Designing a minibinder against a Planctomycetia SRPBCC domain-containing protein

Target sequence: MVSGTKPQNSFETSVIERVVEIDAPIEFAFAAILDQLGRDCEMPGGKAFPMHLETWPGGRWFRDLGDNTGHLWGHVQVIKPPTLIEITGPLMMSYAAINHLSYRLSKEGMASKLIFRHQAAGLLNTEHLDGLSLGWEYWIDRVRKLATVKAKDAS

Starting binder sequence: GDDDEEVEKVKKKLKSLIYLLENFNDDDDKEDAKQVIQKVVEMVLKNIEENNDEKDINKAISLLLFVAWVVVMDAGDDELYQELLKILLN

This is the structural model for those sequences.
């Protein structure tokens, strides 16, 4: 297994934050977040990448590859529909790091405001984090699109 | 200029990756990993053809390496990851 180019020797921290507008009511935005995190997850480039997300405190967020094989990305720390889900865990990092993800929604008239935050700490790999930052942009844009479709289909 | 030459080198690398993925082992249990990586390579190549800024190109390469890492963690295919690294980092 090769993780990258150089060994990690020091404790580091990282924060990624995105604030976006979602042209959909908050209930549809929250449902889109759960779908993107779970069965409708898609990698950059458009290929499906389904995850399992158990939507309760302590619920797992993971890849189930069958035959008792898989990759735990984390656990639900907080869930308060339709305004908040927080997840903690290693994500795909399979090394000594811990992460906290927060999806916070608020109403903005008939639309929604999403504040997304990813905090990481540990023996971080900056090349992986640089790529993941772009991955979050892709996945947040997908949430916006899914939410708009859900709202349109309901009207 | 030097930016244009760097862009063309990256484009050649990405086209080589597409060829590698199309011809890399015929094992069906690795097909999903290849498709994930191929789609990201195609997306990155399209973006580079639309934007020659070196910083944006480096970000696109970082995204590709991140996606490849995720796929390796799922499939356990270190050989594919090593071939990708050889092409991208040479």

The structures and binding changes described here are a model's predictions, plausible but never measured.

Trial 1. What does K39Y do in the binder's second helix? Prediction: binding is weaker. Tyrosine rests against target G45 just as lysine does, but binder Q35 loses its hydrogen bond and packing with target K47. A rigid ring may fit this loop less well than a flexible chain. The starting design remains the template, the best design so far.

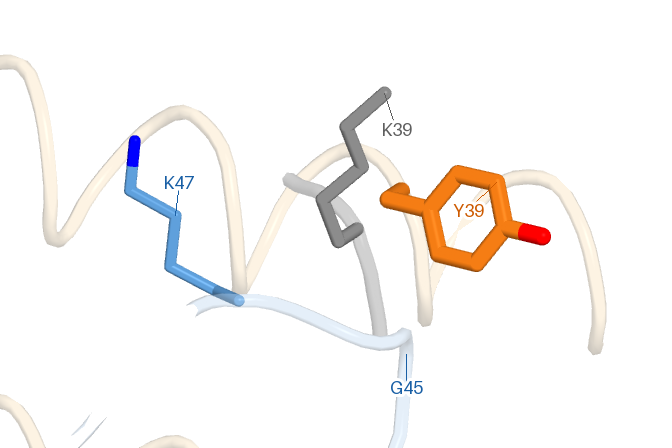
K39Y near target G45 and K47, with the old side chain gray, the new one orange and target residues blue. Throughout, dashed lines are the polar contacts of just the one model drawn; some don't hold up in repeat predictions, and the text doesn't count them.

Trial 2. How does D74E, in the third helix, affect binding? Prediction: it is stronger. Glutamate keeps aspartate's salt bridge to target R63 and its contacts with target F49 and L65, and also packs against R63. The extra methylene probably lets the acid meet the arginine more comfortably. Elsewhere, binder D32 gains a salt bridge to target K47, though binder V70 leaves target F49. D74E joins the template.

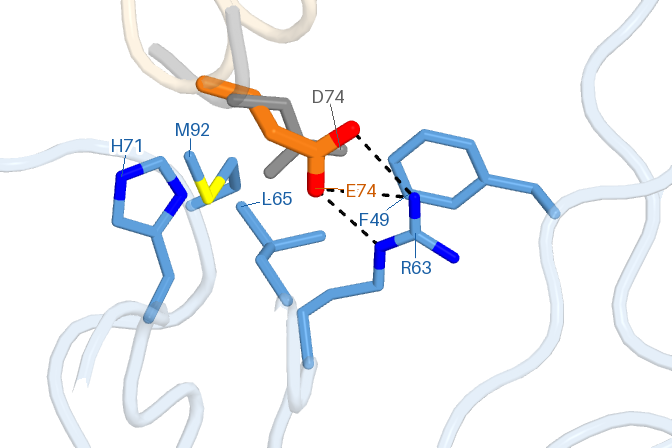
D74E with target F49, R63, L65, H71 and M92.

Trial 3. What follows from V36K in the second helix with F66Q and V70I in the third? Prediction: binding is much weaker, and the model cannot place the binder reliably. In the template, V36 touches target M43 and K47, F66 touches H128 and L132, and V70 touches M43 and M92. Added charge or polarity could spoil this largely nonpolar packing, but no single edit can be blamed.

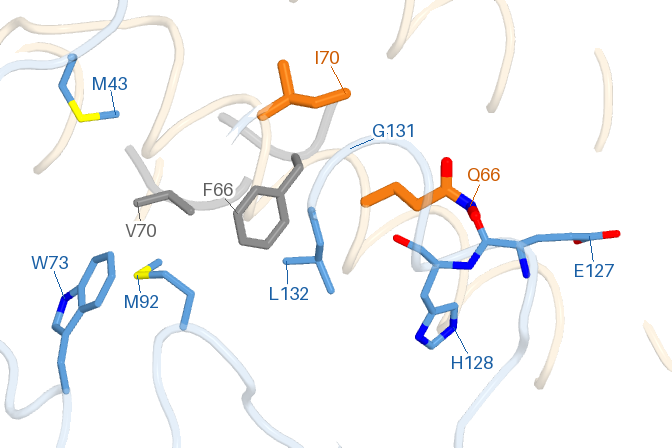
F66Q and V70I with target M43, W73, M92, E127, H128, G131 and L132.

Trial 4. What happens with K39W? Prediction: a large weakening of binding. The lysine lies against target G45, whereas the tryptophan variant has no dependable bound position. As with tyrosine, the ring may be awkward so close to the loop's backbone.

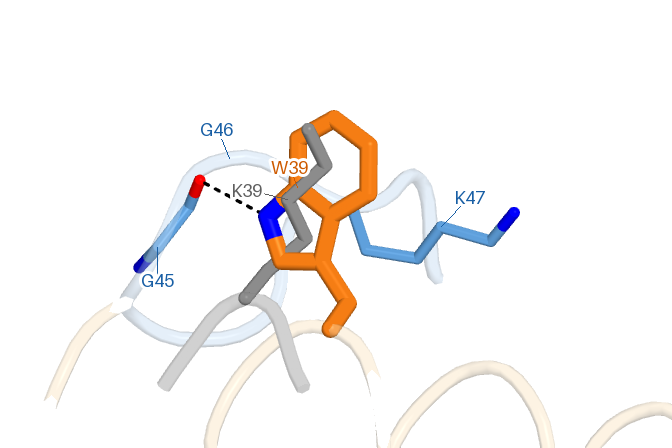
K39W beside target G45, G46 and K47.

Trial 5. How does the binder fare with Q35D and M43I in the second helix, plus E74N? Prediction: it binds far more weakly, in no clear orientation. The edits replace a hydrogen-bond partner of target K47, a methionine lying on target P44 and G45, and the acid paired with target R63. Neutral asparagine cannot form that salt bridge, although its share of the loss is unknown.

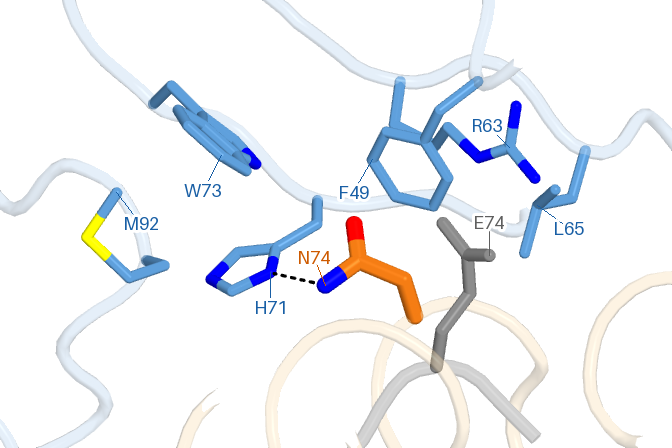
E74N with target F49, R63, L65, H71, W73 and M92.

Trial 6. What is the effect of L63I in the third helix? Prediction: much weaker binding, with the binder's placement uncertain. Leucine fits between target loop residue P44 and helix residues G131 and L134. Isoleucine is the same size but branches nearer the backbone, so shape seems to matter here as well as hydrophobicity.

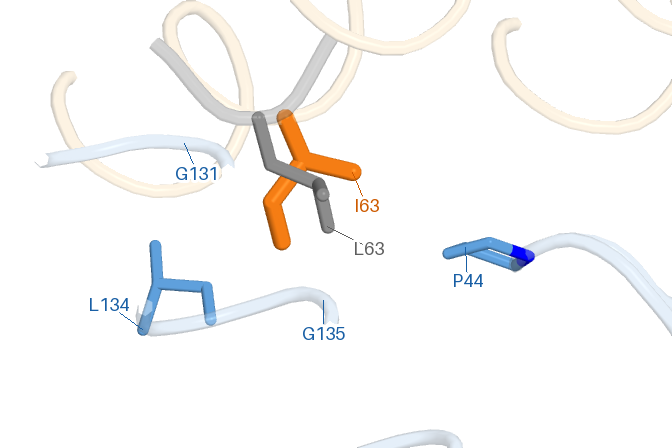
L63I among target P44, G131, L134 and G135.

Trial 7. What does K39I change? Prediction: binding weakens. Isoleucine keeps the contact with target G45 and adds one with K47, but binder V40 loses target P44 and binder M43 loses G45. The branched chain may nudge its neighbors off the loop.

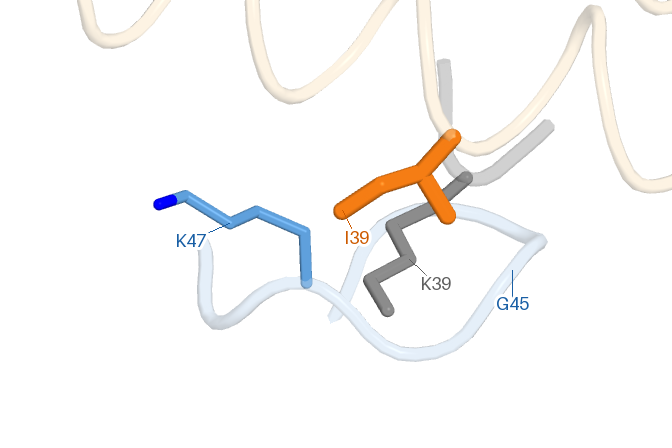
K39I beside target G45 and K47.

Trial 8. And K39F? Prediction: binding is far weaker. Lysine's contact with target G45 gives way to a complex the model cannot settle. All the replacements tried here are stiffer and uncharged, suggesting that lysine's flexibility or charge is useful. The contacts do not explain why phenylalanine costs more than tyrosine.

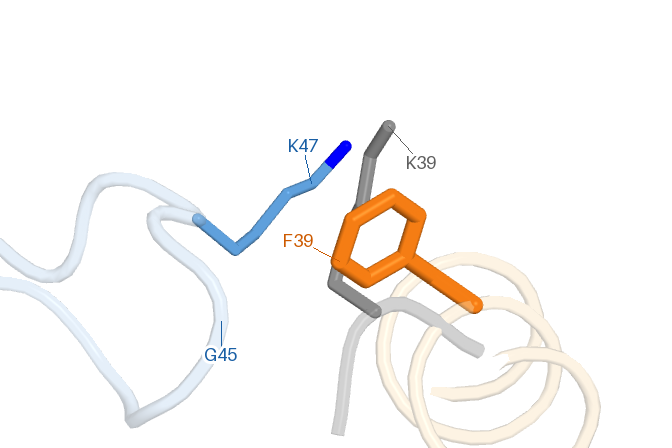
K39F beside target G45 and K47.

Trial 9. What comes of L65G, F66E and V70D, all in the third helix? Prediction: much weaker binding, without a trustworthy bound structure. Binder L65 has no persistent target contact in the template, but glycine can destabilize a helix. The acids replace side chains that pack against target H128, L132, M43 and M92, where burying charge is probably costly. These effects cannot be separated.

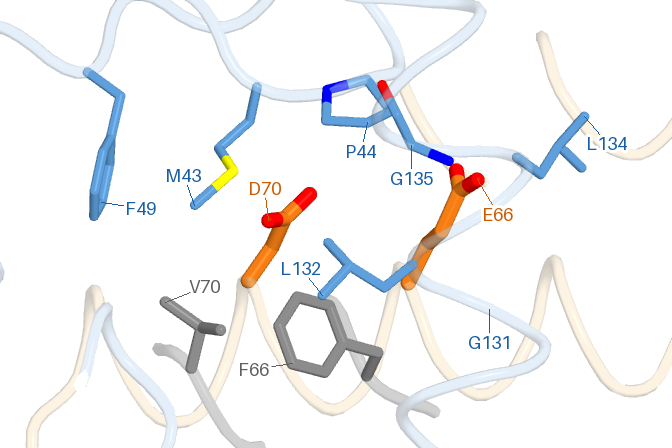
V70D and F66E, laid onto the earlier design's pose, with target M43, P44, F49, G131, L132, L134 and G135.

Trial 10. How do D32N and M43V act together in the second helix? Prediction: they weaken binding. Asparagine gives up aspartate's salt bridge to target K47. Valine only grazes target G45, whereas the longer methionine covers both P44 and G45. Either loss could matter, and binder V70 regaining target F49 does not appear to compensate.

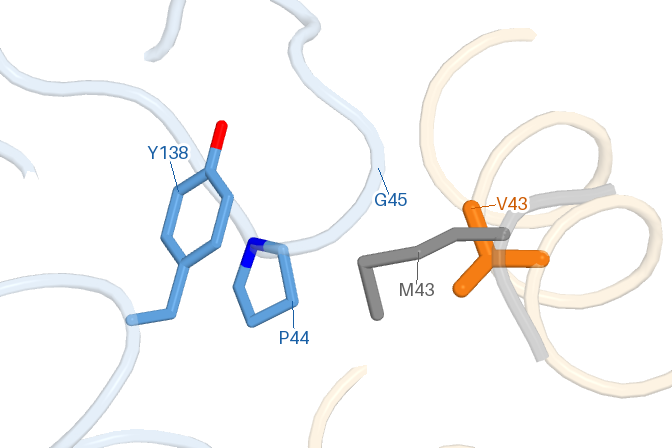
M43V with target P44, G45 and Y138.

Trial 11. What about V36I and V40A, also in the second helix? Prediction: stronger binding. Isoleucine keeps valine's contacts with target M43 and K47, while alanine trades packing on P44 for a light touch on P44 and G45. Binder F66 shifts from target H128 to G131 and W139, and binder V70 reaches F49. Enlarging one side chain and shrinking the other may seat the binder better, even though D32 loses its salt bridge. Both edits enter the template.

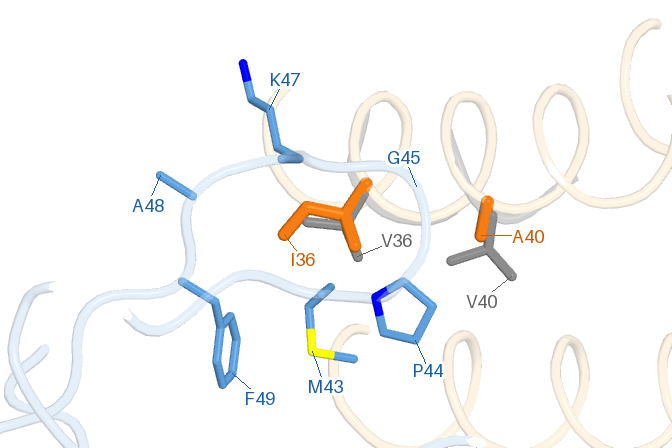
V36I and V40A with target M43, P44, G45, K47, A48 and F49.

Trial 12. What results from combining M43Y, F66W and W69R? Prediction: binding is essentially unchanged. Tyrosine keeps methionine's contacts with target P44, G45 and Y138. Tryptophan at 66 adds target M43, P44 and M92 to phenylalanine's G131, L132 and W139. Further along the third helix, arginine at 69 keeps target H128 but loses M92 and Y95. Gains and losses may cancel, and the template stays as it is.

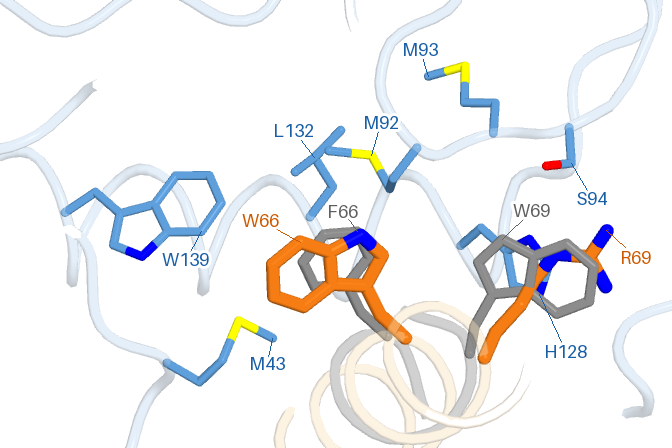
F66W and W69R with target M43, M92, M93, S94, H128, L132 and W139.

Trial 13. What does S62K do in the third helix? Prediction: binding stays about the same. Serine sits against target D130, and lysine forms a salt bridge with it, while binder V70 loses target M92. The new ion pair may gain little over contact with water, or be offset by the lost packing. The template keeps serine.

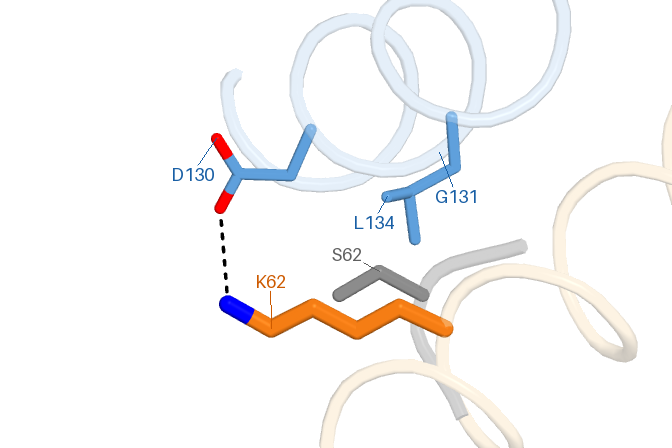
S62K with target D130, G131 and L134.

Trial 14. How do D56T and M73H in the third helix, with L85M in the fourth, affect binding? Prediction: it is much stronger. Methionine 73 packs against target H71 and M92, whereas histidine packs against S94 and hydrogen-bonds to it. Binder V71 also gains target F49. Position 56 has no lasting target contact before or after, and position 85 loses a faint one with target E127. Histidine's polar ring is a plausible source of the gain, but it is not tested alone. All three edits are carried forward.

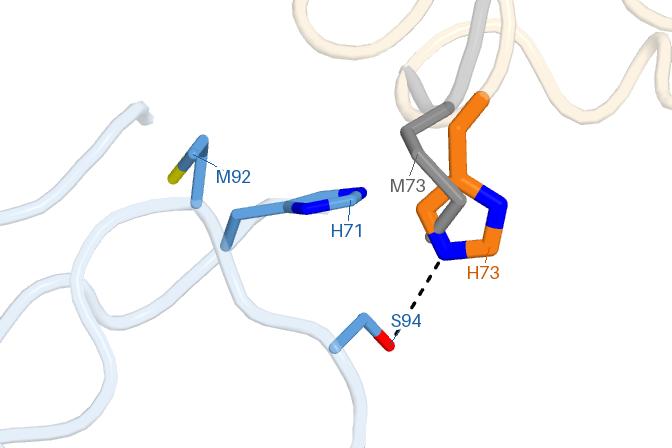
M73H with target H71, M92 and S94.

Trial 15. What happens with L89F in the fourth helix? Prediction: binding is weaker. Leucine makes no regular target contact, and phenylalanine merely brushes target E127. Meanwhile binder L65 loses E127, binder V71 loses F49, and binder Y81 loses its hydrogen bond to target H128. The larger ring may shift the surrounding helices, and the template keeps leucine.

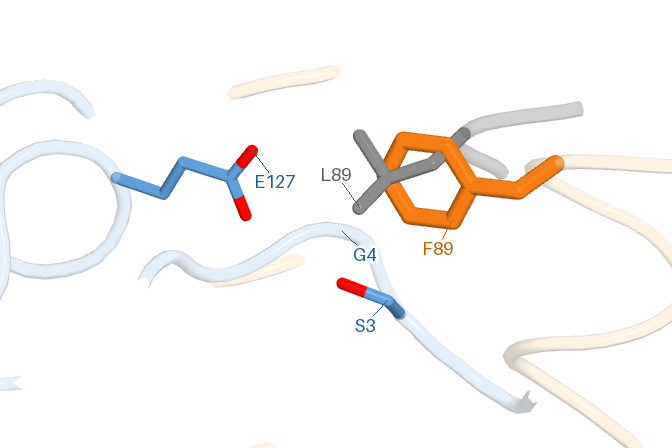
L89F with target S3, G4 and E127.

The best design is the one from trial 14, carrying V36I, V40A, D56T, M73H, D74E and L85M. Its interface is modelled with confidence, and its predicted binding is much stronger than the starting design's.

Final binder sequence: GDDDEEVEKVKKKLKSLIYLLENFNDDDDKEDAKQIIQKAVEMVLKNIEENNDEKTINKAISLLLFVAWVVVHEAGDDELYQELMKILLN

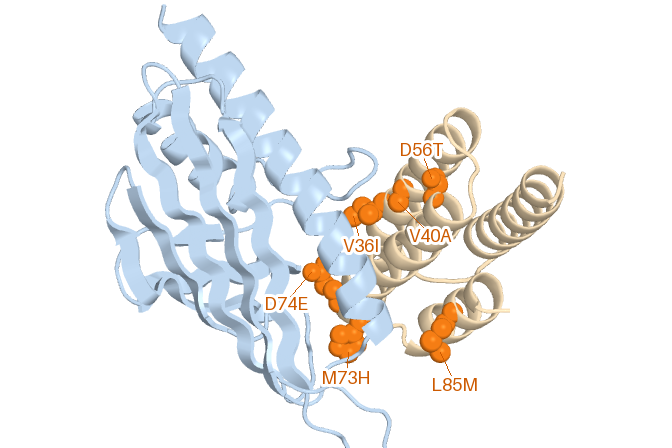
The final complex, with the target pale blue, the binder pale orange and side chains that differ from the start as orange spheres.

For this target, the predictions favor a nonpolar core on the binder's third helix. Binder L63 lies against target P44 and L134, and an aromatic ring at 66 meets M92, G131, L132 and W139. Binder W69 covers target M92, Y95 and H128, while valines 67, 70 and 71 together cover target M43, P44, F49 and M92.

Along the target loop from M43 to K47, the favored second helix offers Q35 for a hydrogen bond, I36 paired with a small A40, a flexible K39 and a long side chain such as methionine at 43. Around the core, the predictions favor glutamate at 74 facing target R63. The best design also has hydrogen bonds from binder H73 to target S94 and from binder Y81 to target H128.

The predictions argue against aromatic rings or isoleucine at 39, isoleucine at 63 and phenylalanine at 89. Polar or acidic residues at 66, aspartate at 70, branched residues at 43 and loss of the acid at 74 also look unfavorable, though these are tested only alongside other edits.